Nanobody substitutions against a Puccinia striiformis hydrophobin

The site on this hydrophobin from Puccinia striiformis posed a mixed chemical problem. Aromatic and aliphatic side chains lay among serines, threonines and glutamines, so a binder had to cover nonpolar surface while finding partners for the polar groups it shielded from water.

Target sequence: MASIKIFSLFVAIALQGQAVLGQSCASKDFSQSVCGLVTFEGSKPVKFEVQLAEVDSSGQFSCDQQLTKMCCATDFKLGQTAKTQLVSVDLANFGTTCSTTTLKT

Starting nanobody (VHH): QVQLQESGGGLVQAGGSLRLSCAVSGSSTPFDVMGWYRQAPGKQREFVASISIGGTTDYRDSVKGRFTISRDNAKNTVYLQMNSLKPEDTAVYYCNAIRLNPYNRRIFRAYWGQGTQVTVSS

Backbone model:
């Protein structure tokens, strides 16, 4: 009489879910919600790209994990292309026209 | 709240030296990248130097050999030693501290100081 031992593999996935607190660009002067990408060579930033984010009814937005939430100046001209894809902007805008520190929670 | 405070700016004659310091308060965790930028009147802010937590340094070409960036991770402080100063080095100098997302190494947060004036007279 042949016995077959079947091993059941349970993979216990421990998900440490954290409630994602919403962030918004509520400042009057920095009201454009963007998802940003800064490219480095070594420790030096060399490229800055932004895409306009969709804002929900509460004024909050999200970005893909590879992108950084930022607020850009209200008068910063971003063309229609920025609504659908990342566009290059002058690196001088990083930390001046667009920043992470103007986000509100 | 994370805050950055620059110090060590001032007026110096061409050929002189200054040492800038930037102390971070509101966090004891070292930053992944710290750096210095500068802005002269009527010009855009420009990169000067950066240093990673692992010690990789990068410099603007016009300051290589004259400026040295260093950091003290235990003090959460970055320094800029500026030698052989020239009038074109005159600017407000801003320190910067970057925290990366540990999973994808993209910027999570970037913090900026208020700036310190460096004036180099001829």
């Amino acid at each position: 009489m042949a016995s077959i031992k079947i091993f059941s593999l349970f993979v216990a996935i421990a998900l440490q879910g954290q409630a994602v607190l919403g962030q918004s660009c509520a400042s009057k002067d920095f009201s454009q919600s963007v998802c940003g990408l800064v490219t480095f060579e070594g420790s030096k930033p060399v490229k800055f790209e932004v895409q306009l984010a969709e804002v929900d009814s509460s004024g909050q937005f999200s970005c893909d994990q590879q992108l950084t939430k930022m607020c850009c100046a209200t008068d910063f001209k971003l063309g229609q292309t920025a609504k659908t894809q990342l566009v290059s902007v002058d690196l001088a805008n990083f930390g001046t026209t667009c920043s992470t520190t103007t986000l509100k929670t | 709240q994370v805050q950055l405070q620059e110090s060590g700016g001032g007026l110096v004659q061409a050929g002189g030296s200054l040492r800038l310091s930037c102390a971070v308060s509101g966090s004891s965790t070292p930053f992944d990248v710290m750096g210095w930028y500068r802005q002269a009147p009527g010009k855009q802010r420009e990169f000067v130097a950066s240093i990673s937590i692992g010690g990789t340094t990068d410099y603007r070409d016009s300051v290589k050999g004259r400026f040295t960036i260093s950091r003290d991770n235990a003090k959460n402080t970055v320094y800029l030693q500026m030698n052989s100063l020239k009038p074109e080095d005159t600017a407000v100098y801003y320190c910067n501290a970057i925290r990366l997302n540990p999973y994808n190494r993209r910027i999570f947060r970037a913090y900026w100081g208020q700036g310190t004036q460096v004036t180099v007279s001829s």

All structures and binding effects here were computed, not measured. Numbering is sequential along each chain and follows no antibody scheme. Each mutant carried script-chosen substitutions in the binder and was compared with its parent, the best design up to that point, called the reference.

1. I98→V shortened a CDR3 residue that rested against target F40 and F94. Predicted engagement of the target waned sharply. The mutant could not be placed reliably, so its contacts were unknown, but losing a methyl group may have left the two rings poorly covered.

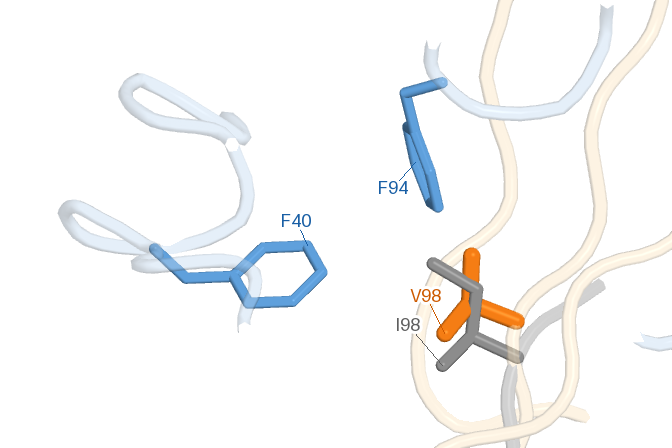
I98→V beside target F40 and F94, with the old side chain in gray, the new one in orange and target residues in blue. Here and below, any dashes link polar atoms that lie close in one sampled model; the discussion ignores those that don't recur across predictions.

2. L100→Q put an amide at a CDR3 position that only grazed target F40. The result was predicted to be a much looser binder than the reference. No dependable pose emerged. With so little direct contact, the leucine may have mattered mainly for the shape of the loop.

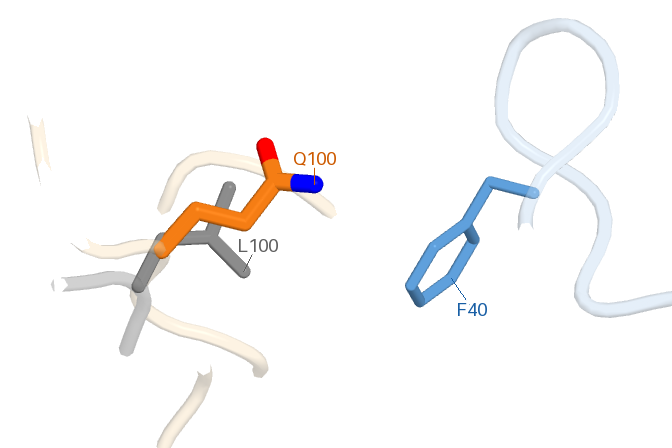
L100→Q near target F40.

3. I107→V trimmed a CDR3 residue that lay against target V38, F40, T68 and F94 and hydrogen-bonded through its backbone to T68. This mutant was predicted to bind better, and it became the reference. Valine kept V38, F40 and the backbone bond while giving up the other packing, which suggested that a smaller side chain fitted this space more comfortably.

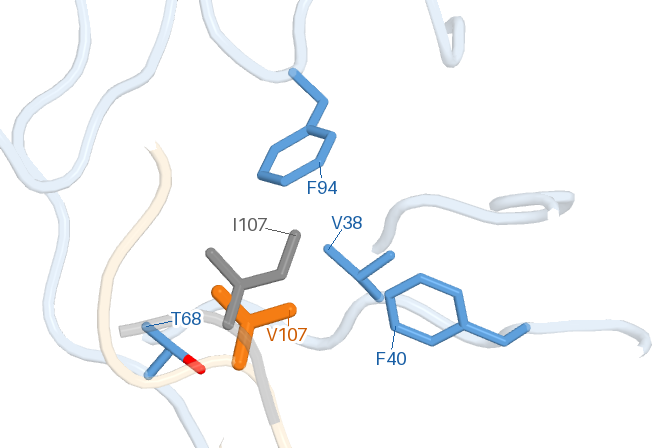
I107→V among target V38, F40, T68 and F94.

4. N104→A, R106→N and R109→T came together in CDR3. Binder N104 had hydrogen-bonded to the backbone of target Q65, R106 had lain against target L37 and Q66, and R109 had brushed target Q23, T100 and L103. The prediction was a far poorer binder than the reference. The pose shifted, A104 made no lasting contact, and binder F108 took over from V107 against target V38. N106 gained a backbone bond to target T68. The loss could not be assigned to any one substitution.

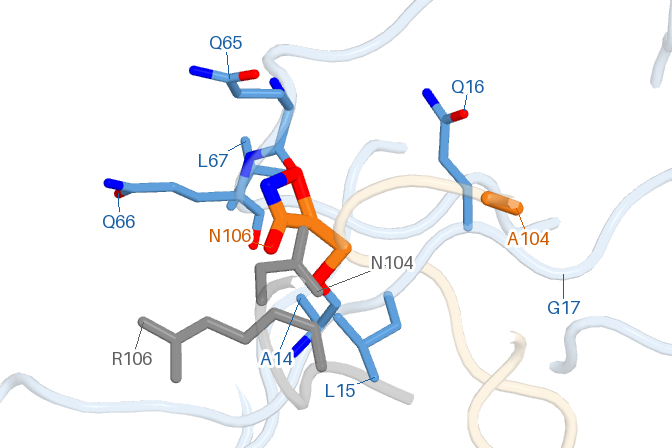
R106→N and N104→A, with the old binder laid onto the new pose, near target A14 to G17 and Q65 to L67.

5. I98→L moved the branch point of the side chain touching target F40 and F94. Against the reference, the mutant was predicted to bind much more weakly. Leucine still reached both rings, although binder V33 lost its contact with target S43. The altered shape may have disturbed how the neighbouring loop sat.

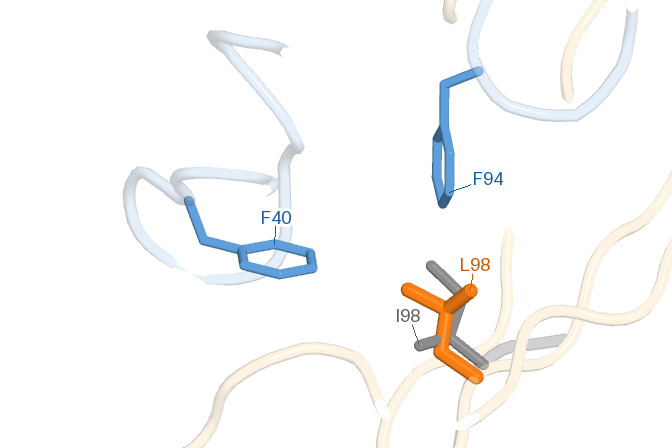
I98→L beside target F40 and F94.

6. F108→M replaced a CDR3 ring that only skimmed target T68 and T100. Predicted binding worsened greatly. Methionine made the same marginal contacts, so these did not explain the result.

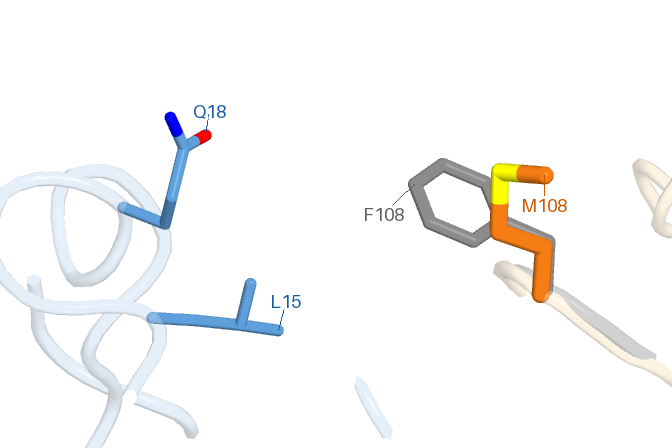
F108→M with target L15 and Q18.

7. Y103→R placed a positive charge at a CDR3 position with no lasting target contact. Modelled engagement of the target fell steeply. Arginine found no steady partner either, which left the cause unclear. An effect on loop conformation was one possibility.

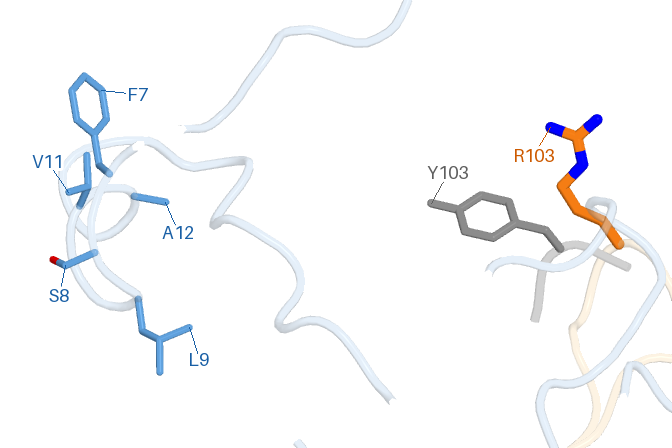
Y103→R with target F7, S8, L9, V11 and A12.

8. R106→N, now alone, replaced the arginine lying along target L37 and Q66. The resulting binder was predicted to be far looser than the reference. Asparagine kept both contacts and added a hydrogen bond to Q66 and a backbone bond to target T68. Meanwhile binder F108 took over target V38 and T68 from V107, which also left target F40. The added bonds apparently did not repay the cost of the change.

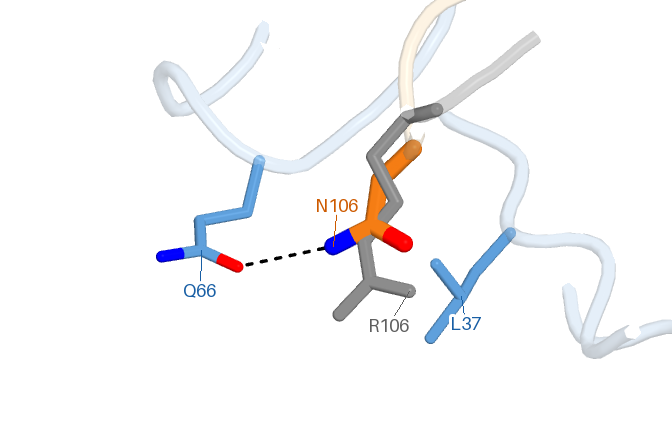
R106→N beside target L37 and Q66.

9. S50→K in CDR2 was combined with Y103→R and F108→L. Binder S50 had nestled against target S43 and hydrogen-bonded to its side chain and backbone, whereas Y103 and F108 had little or no target contact. A much poorer binder than the reference was predicted, with no reliable pose. Lysine may have been too long to fit beside S43, but Y103→R had already been damaging alone.

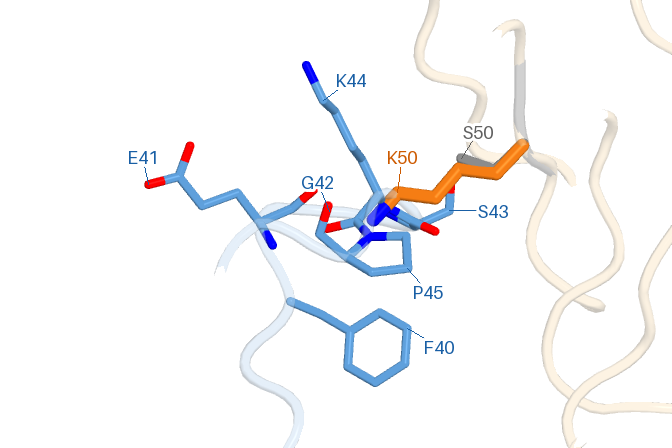
S50→K, with the mutant laid onto the earlier design's pose, beside target F40 to P45.

10. I53→S in CDR2 accompanied Y103→R and F108→P. Of the old residues, only F108 had even light contact, with target T68 and T100. Compared with the reference, computed binding was far weaker, and the binder's position was uncertain. Proline could have distorted the CDR3 backbone, though its effect could not be separated from those of the other substitutions.

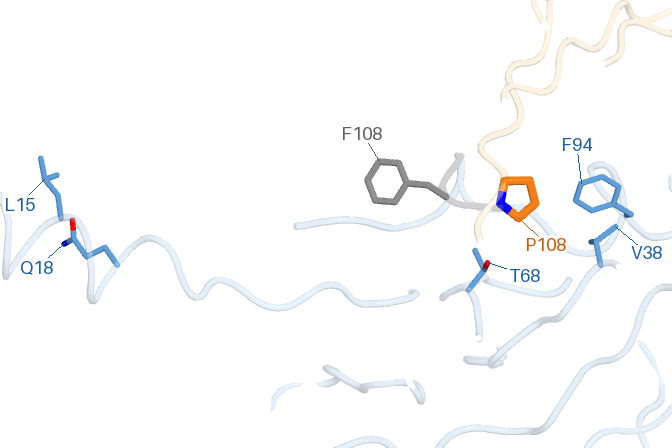
F108→P with target L15, Q18, V38, T68 and F94.

11. S52→I enlarged a CDR2 residue that just reached target S43. In the prediction, the mutant bound more weakly than the reference. Isoleucine and binder D58 now pressed against S43, but binder V33 lost its contact there and T56 lost its backbone bond. The extra bulk probably displaced existing partners of that serine.

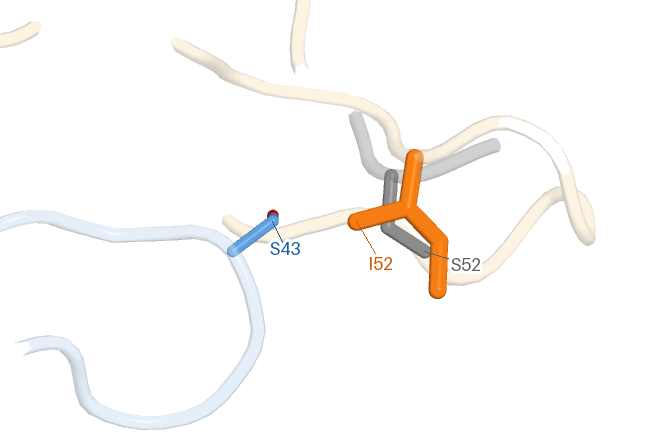
S52→I beside target S43.

12. A110→D added a carboxylate at a CDR3 position that touched target F94 and made a backbone hydrogen bond to target T100. Predicted binding improved, and this mutant became the reference. Aspartate retained those contacts, settled against target S99 and T100, and hydrogen-bonded to both side chains and to the T100 backbone. Hydroxyls and backbone amides are good donors to a carboxylate, which likely explained the gain.

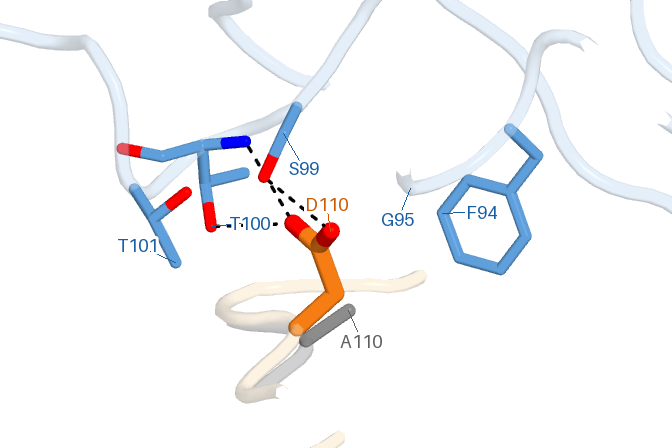
A110→D among target F94, G95, S99, T100 and T101.

13. D110→E lengthened the acidic side chain held against target F94, S99 and T100. Predicted engagement of the target waned. Glutamate kept F94 and hydrogen bonds to T100 but lost S99. The pose shifted, bringing binder Y37 onto target G95 and T96 while Q44, R45 and F47 lost framework contacts. The extra methylene seemed to be accommodated only by moving the binder.

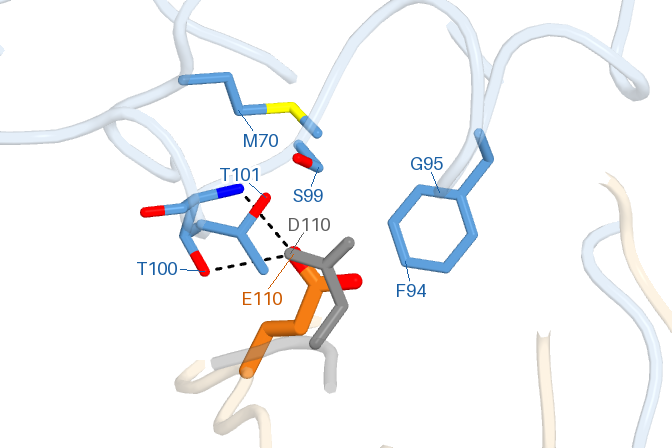
D110→E among target M70, F94, G95, S99, T100 and T101.

14. T57→A in CDR2 was combined with I98→L and R106→S. Binder T57 had grazed target S43, I98 had covered target F40 and F94, and R106 had touched target L37. The result was predicted to be a tighter binder than the reference, and all three substitutions were carried forward. A57 had no lasting contact and L98 kept only F40. S106 hydrogen-bonded to the backbone of target Q66 and, through its own backbone, to target T68. Binder V107 left target V38 and F40, while F108 moved onto V38 and T68. No substitution could be credited alone. I98→L had fared badly by itself, as had a similar rearrangement in mutant 8, so the benefit probably depended on the surrounding sequence.

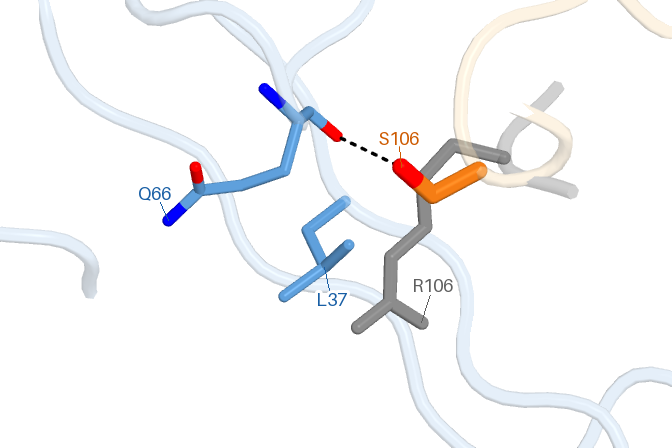
R106→S beside target L37 and Q66.

15. D110→A removed the carboxylate from a residue that now contacted target F94 and S99 and hydrogen-bonded to T100. This mutant was predicted to bind much worse. Alanine kept only F94 and the bond from its own backbone to T100, and binder R109 also lost its hydrogen bond to T100. The aspartate thus appeared to support its neighbour as well as making bonds of its own.

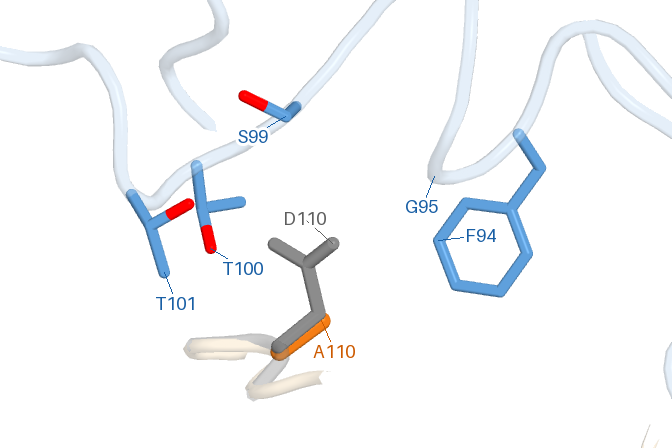
D110→A among target F94, G95, S99, T100 and T101.

16. D110→N put a neutral amide of similar size in place of the carboxylate beside target F94, S99 and T100. The prediction was a far poorer binder than the reference. Asparagine kept F94 and some bonding to T100, but lost S99 and the bond to the T100 backbone. Binder S106 and R109 also lost hydrogen bonds, although W112 gained one to the backbone of target G95. Matching the size was apparently insufficient without the charge or the second acceptor oxygen.

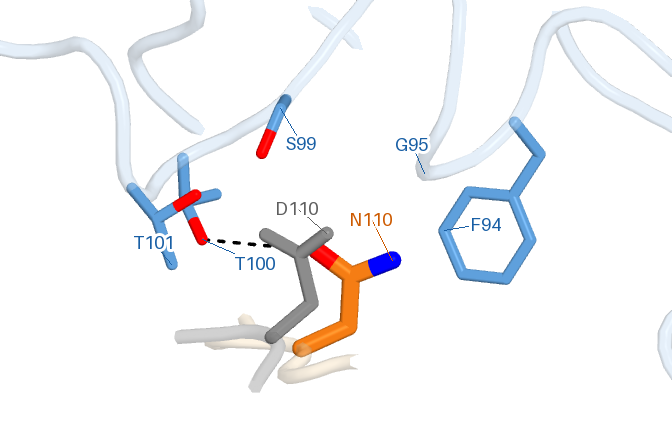
D110→N among target F94, G95, S99, T100 and T101.

17. Y59→W in CDR2 came with N104→S and D110→S. Binder Y59 had brushed target K44, N104 had engaged target Q65 and Q66, and D110 had held target F94, S99 and T100. Against the reference, the mutant was predicted to bind much more weakly. W59 and S104 preserved the old contacts, but S110 kept only those that alanine had made, and binder F108 left target V38. Given mutants 15 and 16, loss of the aspartate was the likeliest cause, though it was not isolated here.

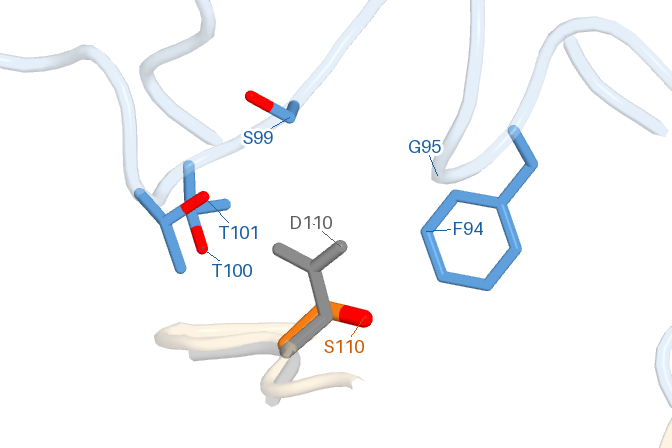
D110→S among target F94, G95, S99, T100 and T101.

Mutant 14 was the best design overall. It carried T57→A, I98→L, R106→S, I107→V and A110→D, had a confidently modelled interface, and was predicted to bind far better than the starting nanobody.

Final sequence: QVQLQESGGGLVQAGGSLRLSCAVSGSSTPFDVMGWYRQAPGKQREFVASISIGGTADYRDSVKGRFTISRDNAKNTVYLQMNSLKPEDTAVYYCNALRLNPYNRSVFRDYWGQGTQVTVSS

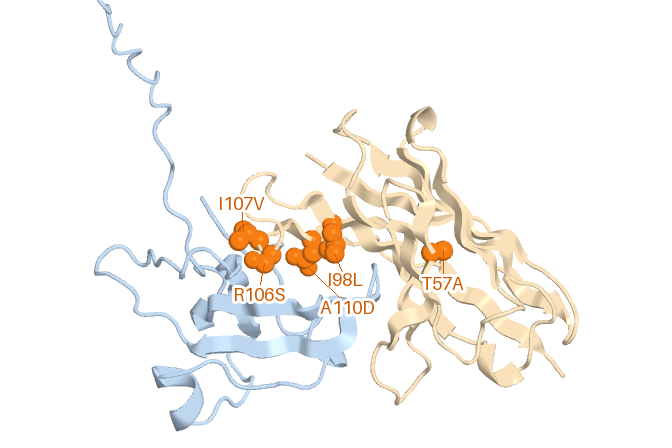
The whole final complex, with the target in pale blue, the binder in pale orange and the side chains that differ from the start as orange spheres.

The predictions most clearly favored a short carboxylate at binder position 110, facing target S99 and T100. Aspartate outperformed alanine, asparagine and the longer glutamate. They also favored nonpolar cover for the target's hydrophobic patch. In the final design, binder L98 met target F40, binder F108 met target V38, T68, M70 and F94, and framework W112 met target F94 and G95. Valine was preferred to isoleucine at binder position 107, and the backbones of S106 and F108 bonded to target T68. L98 and S106 were favored only as part of a combination with A57, in a binder already carrying V107 and D110.

Around target S43, the favored designs kept the small polar binder residues S50, S52 and D58, while framework F47 covered target K44 and P45, and framework Q44 and R45 touched target A92 and T96. The predictions argued against added bulk beside target S43, and against valine at 98 or asparagine at 106 as lone binder substitutions. They also disfavored L100→Q, Y103→R and F108→M, even though those binder residues had made little or no target contact when they were changed.